Side-chain swaps in a nanobody designed against GrlR

The target is GrlR, a negative regulator of the type III secretion system in Enterobacterales.

Target sequence: MKNGLYAVNFRSNNQDYGSGIVSVNNDAVNGGDFGFYYQGKFSGNQIKLSVRQFNSNAQSVFGPLNNFHLILSISDEGNNGYLLEGHVAENASFRLQVTAKKVADLTC

Starting nanobody, numbered sequentially along the chain: QLQLVESGGGLVQAGGSMRLSCAASGTPDDYEVGWHRQAPGKQRELVAKISFLSSLYDDSVKGRFTISRDNTKNTVYLQMNSLKVEDTAVYYCAALSLRDPDQEYWGQGTQVTVSS

Here is the predicted structure of the unmutated complex.
């Protein structure tokens, strides 16, 4: 995945959820929203993304999970876009898609 | 420039359901979207918001309201079930830039009236 800031959009079970921004730098992914932060590093075309709650008032889109992992495989969609597909490591019945589109270069 | 247009408001009896829609024109890919409301004589308050992996609801609406999104239509929804008279308000859609927190956009609002 190329270095940059990415707008990401989450979809699970044909239900779209909100948007976010993540940074990608040398295969390291770091991001957060108002309730959770996420970190991981690509190994080839796969990432295990750690997701941890920091705001006890927020819920995950998967329900009452407050510390979990996403196992995602990435494919290049062209035009600075990527599709990630996978599942929650702790419960594989929770499947998801993420679309990522580069919106800016990193400042560093 | 982002523009937001709310729809779906109106009159509904207590215990009923209603779905509000917020259609966005422009490119909202890097915006956090939420629903706010303002009851007569009250300050505007957050009802629900949604981000990449998080949702948050005001305690008064938890379990009754659900925020969702359809990216193919650039539309955010608020499904309101088990409506109460105290839910009567003007409901506003808001989008806040994730890159520039001083950039925010608001719709014109849609009236929801819950009668007993």
């Amino acid at each position: 995945m190329k270095n940059g800031l990415y707008a990401v959009n989450f979809r699970s079970n044909n239900q779209d959820y909100g948007s976010g921004i993540v940074s990608v730098n040398n295969d390291a992914v770091n991001g957060g929203d108002f309730g959770f932060y996420y970190q991981g590093k690509f190994s080839g075309n796969q990432i295990k993304l750690s997701v941890r709650q920091f705001n006890s008032n927020a819920q995950s889109v998967f329900g009452p999970l407050n510390n979990f992992h996403l196992i995602l495989s990435i494919s290049d969609e062209g035009n600075n876009g990527y599709l990630l597909e996978g599942h929650v490591a702790e419960n594989a019945s929770f499947r998801l898609q993420v679309t990522a589109k580069k919106v800016a270069d990193l400042t560093c | 420039q982002l523009q937001l247009v709310e729809s779906g408001g109106g009159l509904v009896q207590a215990g009923g359901s209603m779905r509000l829609s917020c259609a966005a024109s422009g490119t909202p890919d890097d915006y956090e979207v939420g629903w706010h409301r303002q009851a007569p004589g009250k300050q505007r308050e957050l009802v629900a918001k949604i981000s990449f992996l998080s949702s948050l609801y005001d305690d008064s609406v938890k379990g009754r309201f659900t925020i969702s999104r359809d990216n193919t239509k650039n539309t955010v929804y608020l499904q309101m079930n088990s409506l109460k008279v105290e839910d009567t308000a003007v409901y506003y859609c808001a989008a806040l830039s994730l890159r520039d927190p001083d950039q925010e956009y608001w719709g014109q609002g849609t009236q929801v009236t819950v009668s007993s």

All structures here are generated by modelling, and every effect on binding is predicted from them rather than measured.

What happens when the starting nanobody, our first baseline, takes the swap Phe52→Trp? This CDR2 phenylalanine lies among target residues including Val8, Phe10 and Tyr38, and its backbone hydrogen-bonds to that of target Ser19.

Result: Predicted affinity decreases, and Phe52 stays. Tryptophan keeps the same neighbours and adds target Gly20, but the backbone bond shifts to Gly18, and binder Ser54 loses a backbone bond to target Asp33. The larger ring probably crowds the loop.

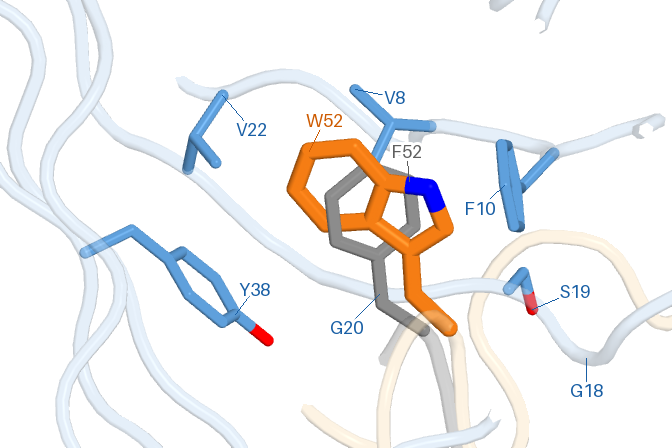
Phe52→Trp near target Phe10, Ser19 and Tyr38, with the old side chain gray, the new one orange and target residues blue. Only one of the repeated predictions is pictured each time, with dashes for its possible hydrogen bonds; some don't hold up in repeat predictions, and the text doesn't count them.

What does Ser55→Ile do, further along CDR2? The serine meets the target through a main-chain hydrogen bond with Gln59.

Result: Predicted binding is improved, and this candidate becomes the baseline. Isoleucine preserves that bond and rests against target Val61, while binder Tyr57 gains contact with target Gln59. A branched hydrocarbon can cover a valine as a small hydroxyl cannot, which likely explains the gain.

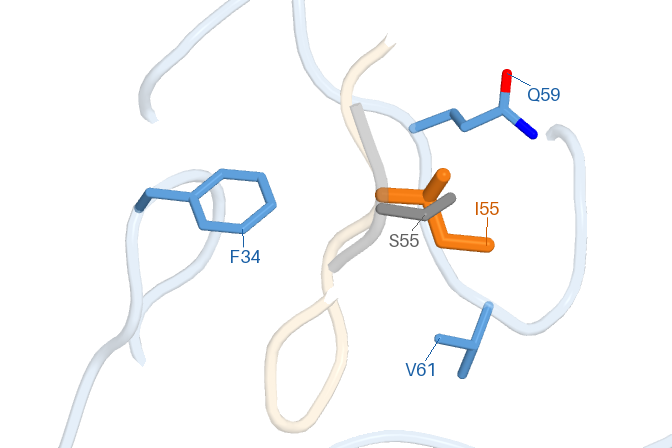
Ser55→Ile beside target Phe34, Gln59 and Val61.

How does Tyr31→Gln/Leu53→Ser fare? Tyr31, in CDR1, only grazes target Ser19. Leu53, in CDR2, sits against target Tyr38 and Val51, with its backbone bonded to Asp33 and Val61.

Result: The pair is disfavored by the calculation and set aside. The Gln31 backbone bonds to target Ser19, and Ser53 adds a bond to target Asp33 and touches Phe62, but leaves Tyr38 and Val51. The new polar bonds may not repay the lost hydrophobic contact, though either swap could be responsible.

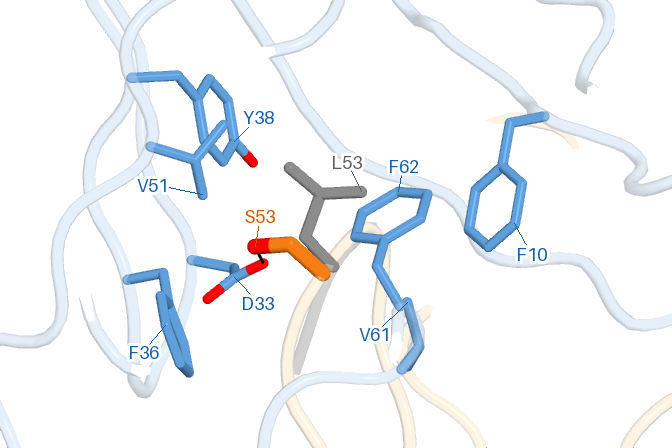
Leu53→Ser among target Asp33, Tyr38, Val51 and Phe62.

What should we expect from Phe52→Gly/Arg99→Thr? The phenylalanine ring lies against target Val8, Phe10, Tyr38 and their neighbours, while Arg99, in CDR3, reaches target Ile21 and Val103.

Result: Predicted affinity increases greatly, and both swaps enter the baseline. Gly52 gives up the ring contacts and bonds, backbone to backbone, with both Gly18 and Ser19 of the target. Thr99 just brushes target Val103. Removing the ring plausibly lets CDR2 settle along the target strand, but the credit cannot be divided between the swaps.

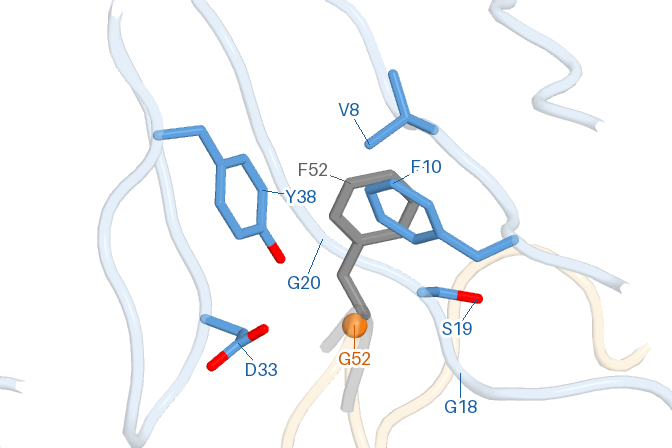
Phe52→Gly with target Phe10, Gly18, Ser19 and Tyr38.

Does the branch point of a side chain matter in Leu98→Ile? This CDR3 leucine lies across target Ser19, Gly20 and Ile21.

Result: Predicted binding is essentially unchanged, and the baseline keeps leucine. Isoleucine covers the same stretch of strand, which suggests that this surface accepts either hydrophobic shape.

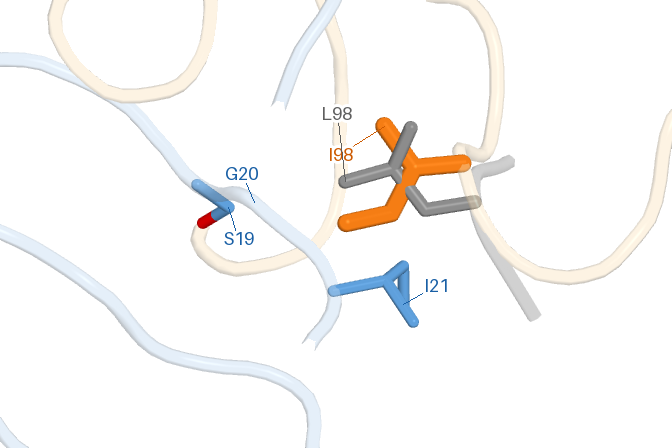
Leu98→Ile over target Ser19, Gly20 and Ile21.

What follows from Gly52→Gln? The glycine engages target Gly18 and Ser19 through its backbone alone.

Result: The modelled interface deteriorates sharply, so glycine remains. Glutamine reaches target Phe10 and hydrogen-bonds to Tyr38 and the Gly32 backbone, but the main-chain pairing with Gly18 and Ser19 disappears. That pairing appears to be worth more than the added side-chain contacts.

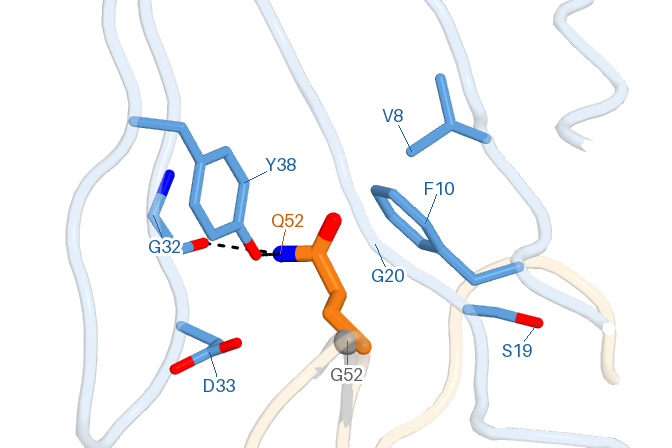
Gly52→Gln among target Phe10, Ser19, Gly32 and Tyr38.

Where does Ile55→Asn lead? The isoleucine leans on target Val61 and shares a backbone bond with Gln59.

Result: This candidate is strongly disfavored by the calculation and is dropped. Asparagine retains the backbone bond but loses Val61, and binder Ser51 switches its hydrogen bond from target Ser19 to the Phe34 backbone. Since the two side chains are similar in size, the polar amide is the likely trouble.

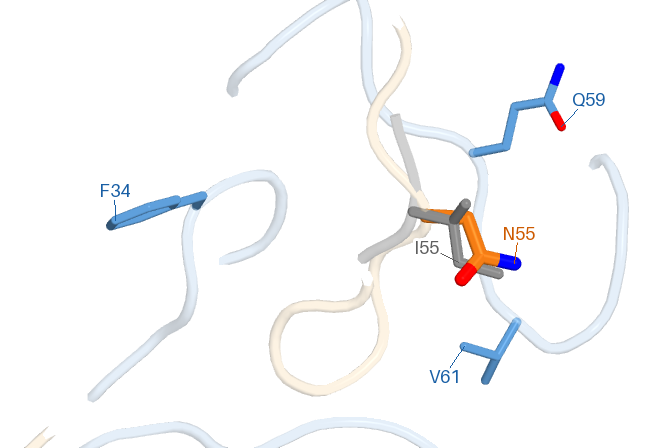
Ile55→Asn next to target Phe34, Gln59 and Val61.

And what of Asp30→Asn/Leu53→Thr? Asp30, in CDR1, skims target Ala7, Asn9 and Ser19. Leu53 now nestles among target Phe10, Tyr38, Val51 and Val61.

Result: Predicted affinity decreases steeply, and neither swap is kept. The Asn30 backbone bonds to target Ser19. Thr53 gains a bond to target Asp33 and contact with Phe62, but its side chain no longer meets either valine. As with serine, a shorter polar residue may underfill this pocket, although Asn30 could share the blame.

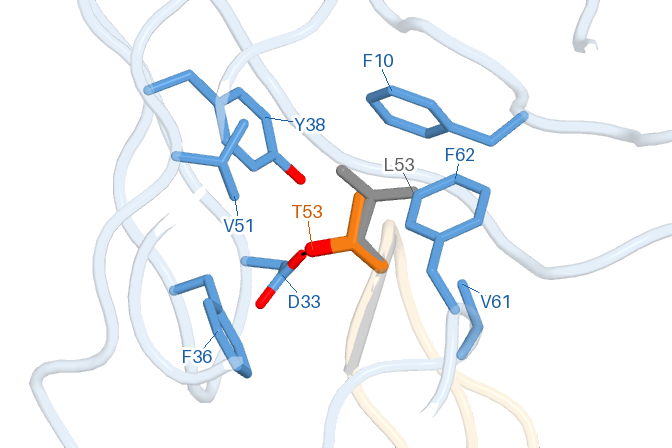
Leu53→Thr with target Phe10, Asp33, Tyr38, Val51 and Val61.

How does the target respond to Leu56→Ile? This CDR2 leucine touches target Phe34 and Asn57, both in loops.

Result: Predicted binding is reduced, and Leu56 stays. Isoleucine holds Phe34 but trades Asn57 for target Ala58. Binder Ser51 also loses its bond to target Ser19, and binder Ser54 its contact with Phe34, so branching nearer the backbone may nudge the rest of CDR2.

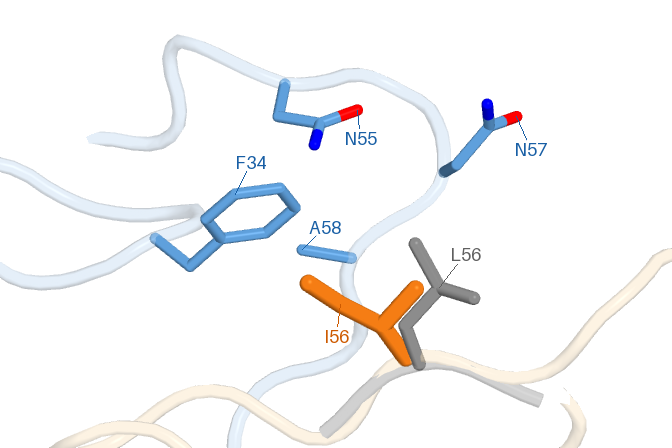
Leu56→Ile near target Phe34, Asn57 and Ala58.

What happens with Ile50→Leu/Leu56→Lys, both in CDR2? Ile50 rests on target Tyr17, and Leu56 on target Phe34 and Asn57.

Result: Predicted affinity stays about level, and the baseline stands. Leu50 keeps Tyr17 and adds target Gly18, while Lys56 retains only Phe34, presumably through its hydrocarbon stem. Both swaps may be tolerated, or a gain from one may offset a loss from the other.

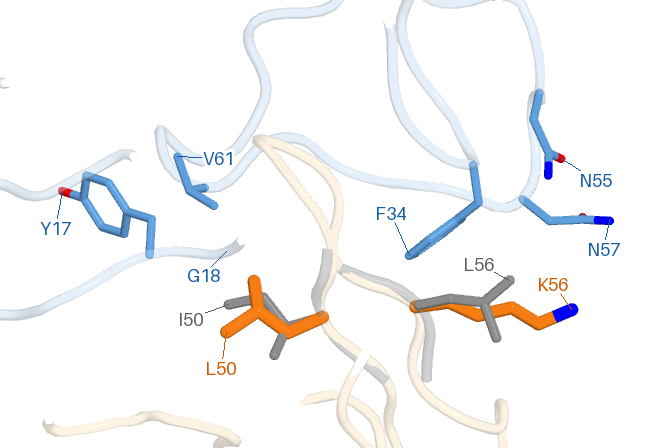
Ile50→Leu/Leu56→Lys with target Tyr17, Gly18, Phe34 and Asn57.

What would Ser51→Gln/Ser54→Leu do? Both CDR2 serines touch target Phe34. Ser51 hydrogen-bonds to the backbone of target Ser19, and Ser54 to target Asp33 and the backbone of Gly35 and Phe36.

Result: Predicted binding is greatly reduced, and the serines are retained. The model cannot place this candidate reliably, so there are no new contacts to read. Leucine cannot replace a hydroxyl's bonds, and both residues may be too bulky, but their effects are not separated.

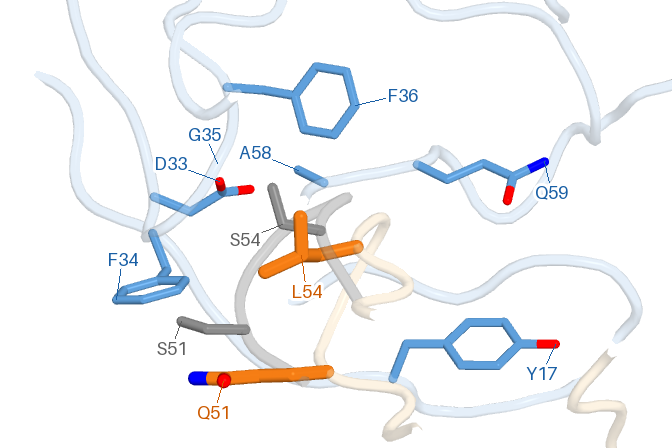
Ser51→Gln/Ser54→Leu near target Asp33, Phe34, Gly35 and Phe36.

Over in CDR1, what comes of Asp29→Tyr? The aspartate lies against target Asn9, and its backbone bonds to Ser19.

Result: The calculation has no clear preference, so Asp29 stays. Tyrosine keeps both interactions and extends to target Lys101. Perhaps what counts here is the backbone bond, which either residue supplies.

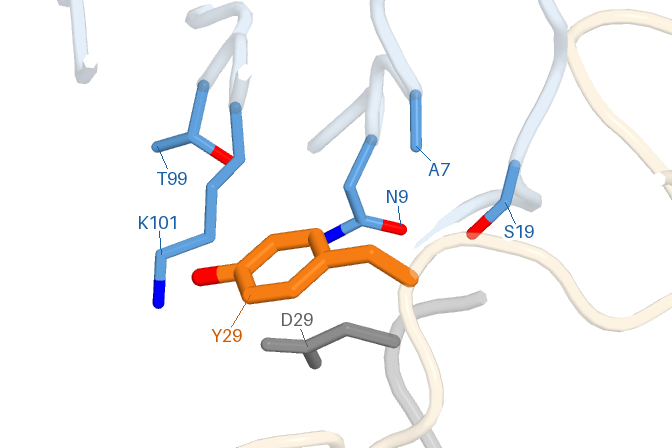
Asp29→Tyr beside target Asn9, Ser19 and Lys101.

How does Leu53→Tyr compare with the baseline? Leucine occupies the pocket formed by target Phe10, Tyr38, Val51 and Val61, with its backbone bonded to Asp33 and Val61.

Result: There is a large decrease in predicted affinity, and leucine is kept. No dependable arrangement of the complex emerges. One reasonable inference is that a rigid, hydroxyl-tipped ring is too long for the space leucine fills.

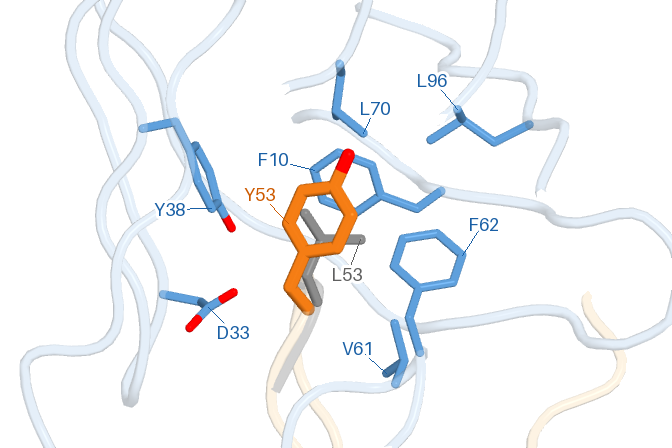
Leu53→Tyr among target Phe10, Tyr38, Val61 and Phe62.

What does the calculation make of Ile55→Trp? Isoleucine offers its side chain to target Val61 and its backbone to Gln59.

Result: The swap is disfavored and is not carried forward. Tryptophan preserves both interactions and also lies against Gln59, but binder Tyr57 loses its own contact with that residue. The ring seems to supply hydrophobic surface at a neighbour's expense, a smaller penalty than asparagine incurs.

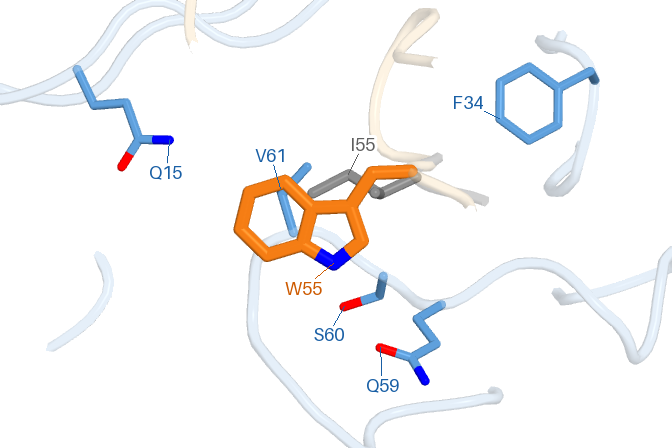
Ile55→Trp with target Gln59, Ser60 and Val61.

Which way does Ser51→Arg/Leu56→Gly go? Ser51 bonds to the backbone of target Ser19, Leu56 meets target Asn57, and both touch Phe34.

Result: The modelled interface deteriorates markedly, leaving the baseline as it is. Arg51 contacts Ser19 and Phe34 without the hydrogen bond, and Gly56 hardly reaches Phe34. Binder Leu98 also slips off target Gly20 and Ile21. Either the missing bond or the uncovered ring could account for the loss.

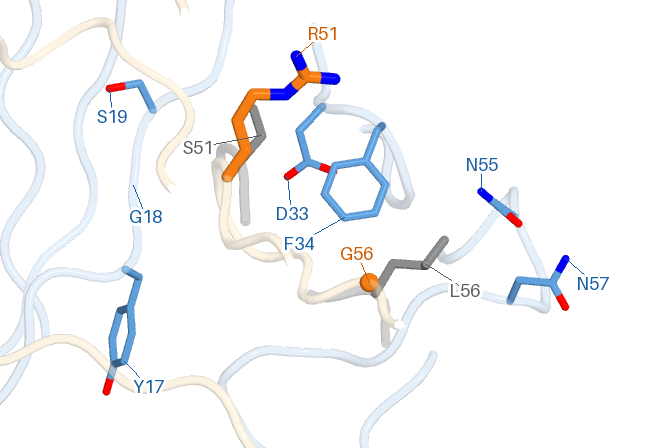
Ser51→Arg/Leu56→Gly near target Ser19, Phe34 and Asn57.

What is the effect of Gly52→Glu? In the baseline, this glycine pairs with the main chain of target Gly18 and Ser19.

Result: Predicted binding is severely reduced, and glycine stays. The modelled placement is too uncertain to give contacts. Glutamate probably shares glutamine's problem of bulk, and it would also bring a negative charge close to target Asp33.

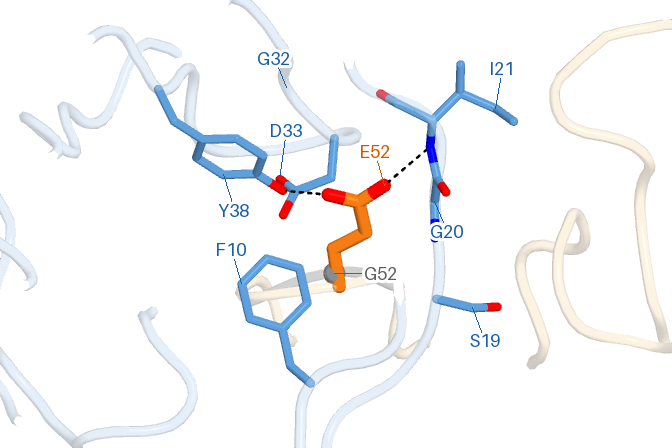
Gly52→Glu with target Phe10, Ser19, Asp33 and Tyr38.

What about Pro28→Ile? This CDR1 proline makes only a glancing contact with target Ser19.

Result: Predicted affinity increases, and the swap joins the baseline. Ile28 has no consistent target contact, while binder Asp29 loses packing against target Asn9, and binder Leu98 against target Gly20. The contacts do not explain the gain. Releasing proline's constraint on the loop is one possibility.

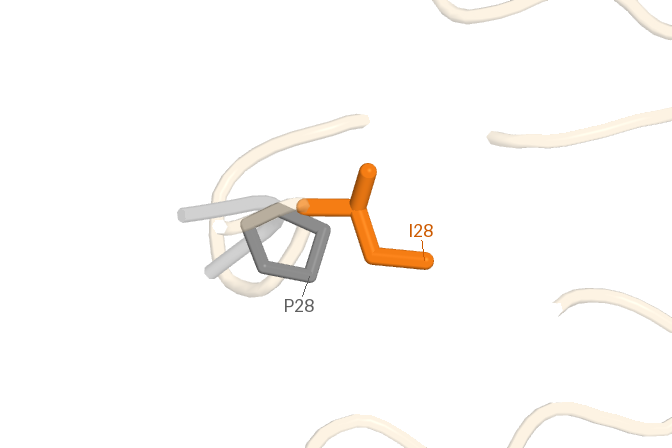
Pro28→Ile, with no target residue near enough to be drawn.

How does Ser51→Pro turn out? The serine touches target Phe34, and its hydroxyl bonds to the backbone of target Ser19.

Result: The calculation strongly disfavors it, and serine remains. Proline keeps Phe34 but cannot make the bond, binder Ser54 loses contact with Phe34, and binder Leu56 moves from target Asn57 to Ala58. The missing hydroxyl and a stiffer backbone probably both contribute.

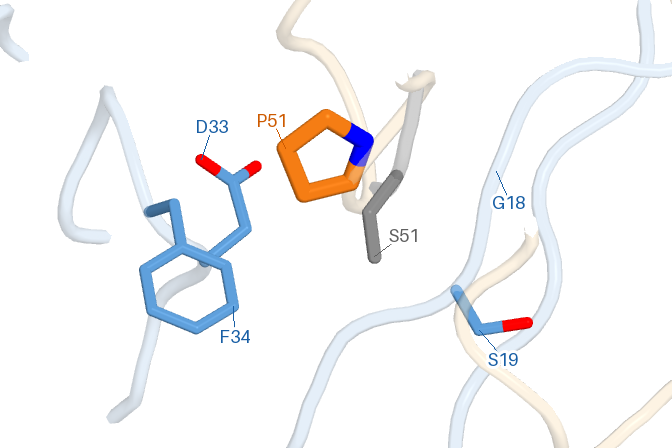
Ser51→Pro beside target Gly18, Ser19, Asp33 and Phe34.

The best candidate overall carries Pro28→Ile/Phe52→Gly/Ser55→Ile/Arg99→Thr. Its interface is modelled with confidence, and its predicted binding is greatly improved over the start.

Final sequence: QLQLVESGGGLVQAGGSMRLSCAASGTIDDYEVGWHRQAPGKQRELVAKISGLSILYDDSVKGRFTISRDNTKNTVYLQMNSLKVEDTAVYYCAALSLTDPDQEYWGQGTQVTVSS

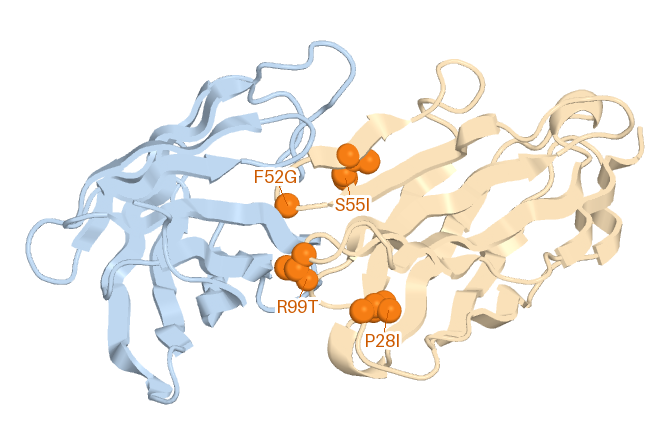
The whole final complex, with the target pale blue, the binder pale orange and the side chains that differ from the start as orange spheres.

What, then, does GrlR want from a binder? The predictions favor an interface carried by CDR2 positions 51 to 56. They favor glycine at 52, paired with the target's Gly18 and Ser19 backbone, and serine at 51, bonded to the same strand. Leucine at 53 suits the pocket lined by target Phe10, Tyr38, Val51 and Val61. Serine at 54 bonds to target Asp33, Gly35 and Phe36, though it is never swapped alone. Medium-sized hydrophobic residues complete the loop, with Ile55 on target Val61 and Leu56 on target Phe34 and Asn57.

Outside CDR2, the predictions tolerate tyrosine at binder position 29 and isoleucine at 98, and prefer isoleucine to proline at 28. Within it, they disfavor proline at 51, large side chains at 52, tyrosine at 53, asparagine or tryptophan at 55, and isoleucine at 56. Paired swaps also caution against short polar residues at 53 and bulk at 51 or 54. Overall, the predictions favor close backbone pairing and side chains sized to their sites over simply touching more of the target.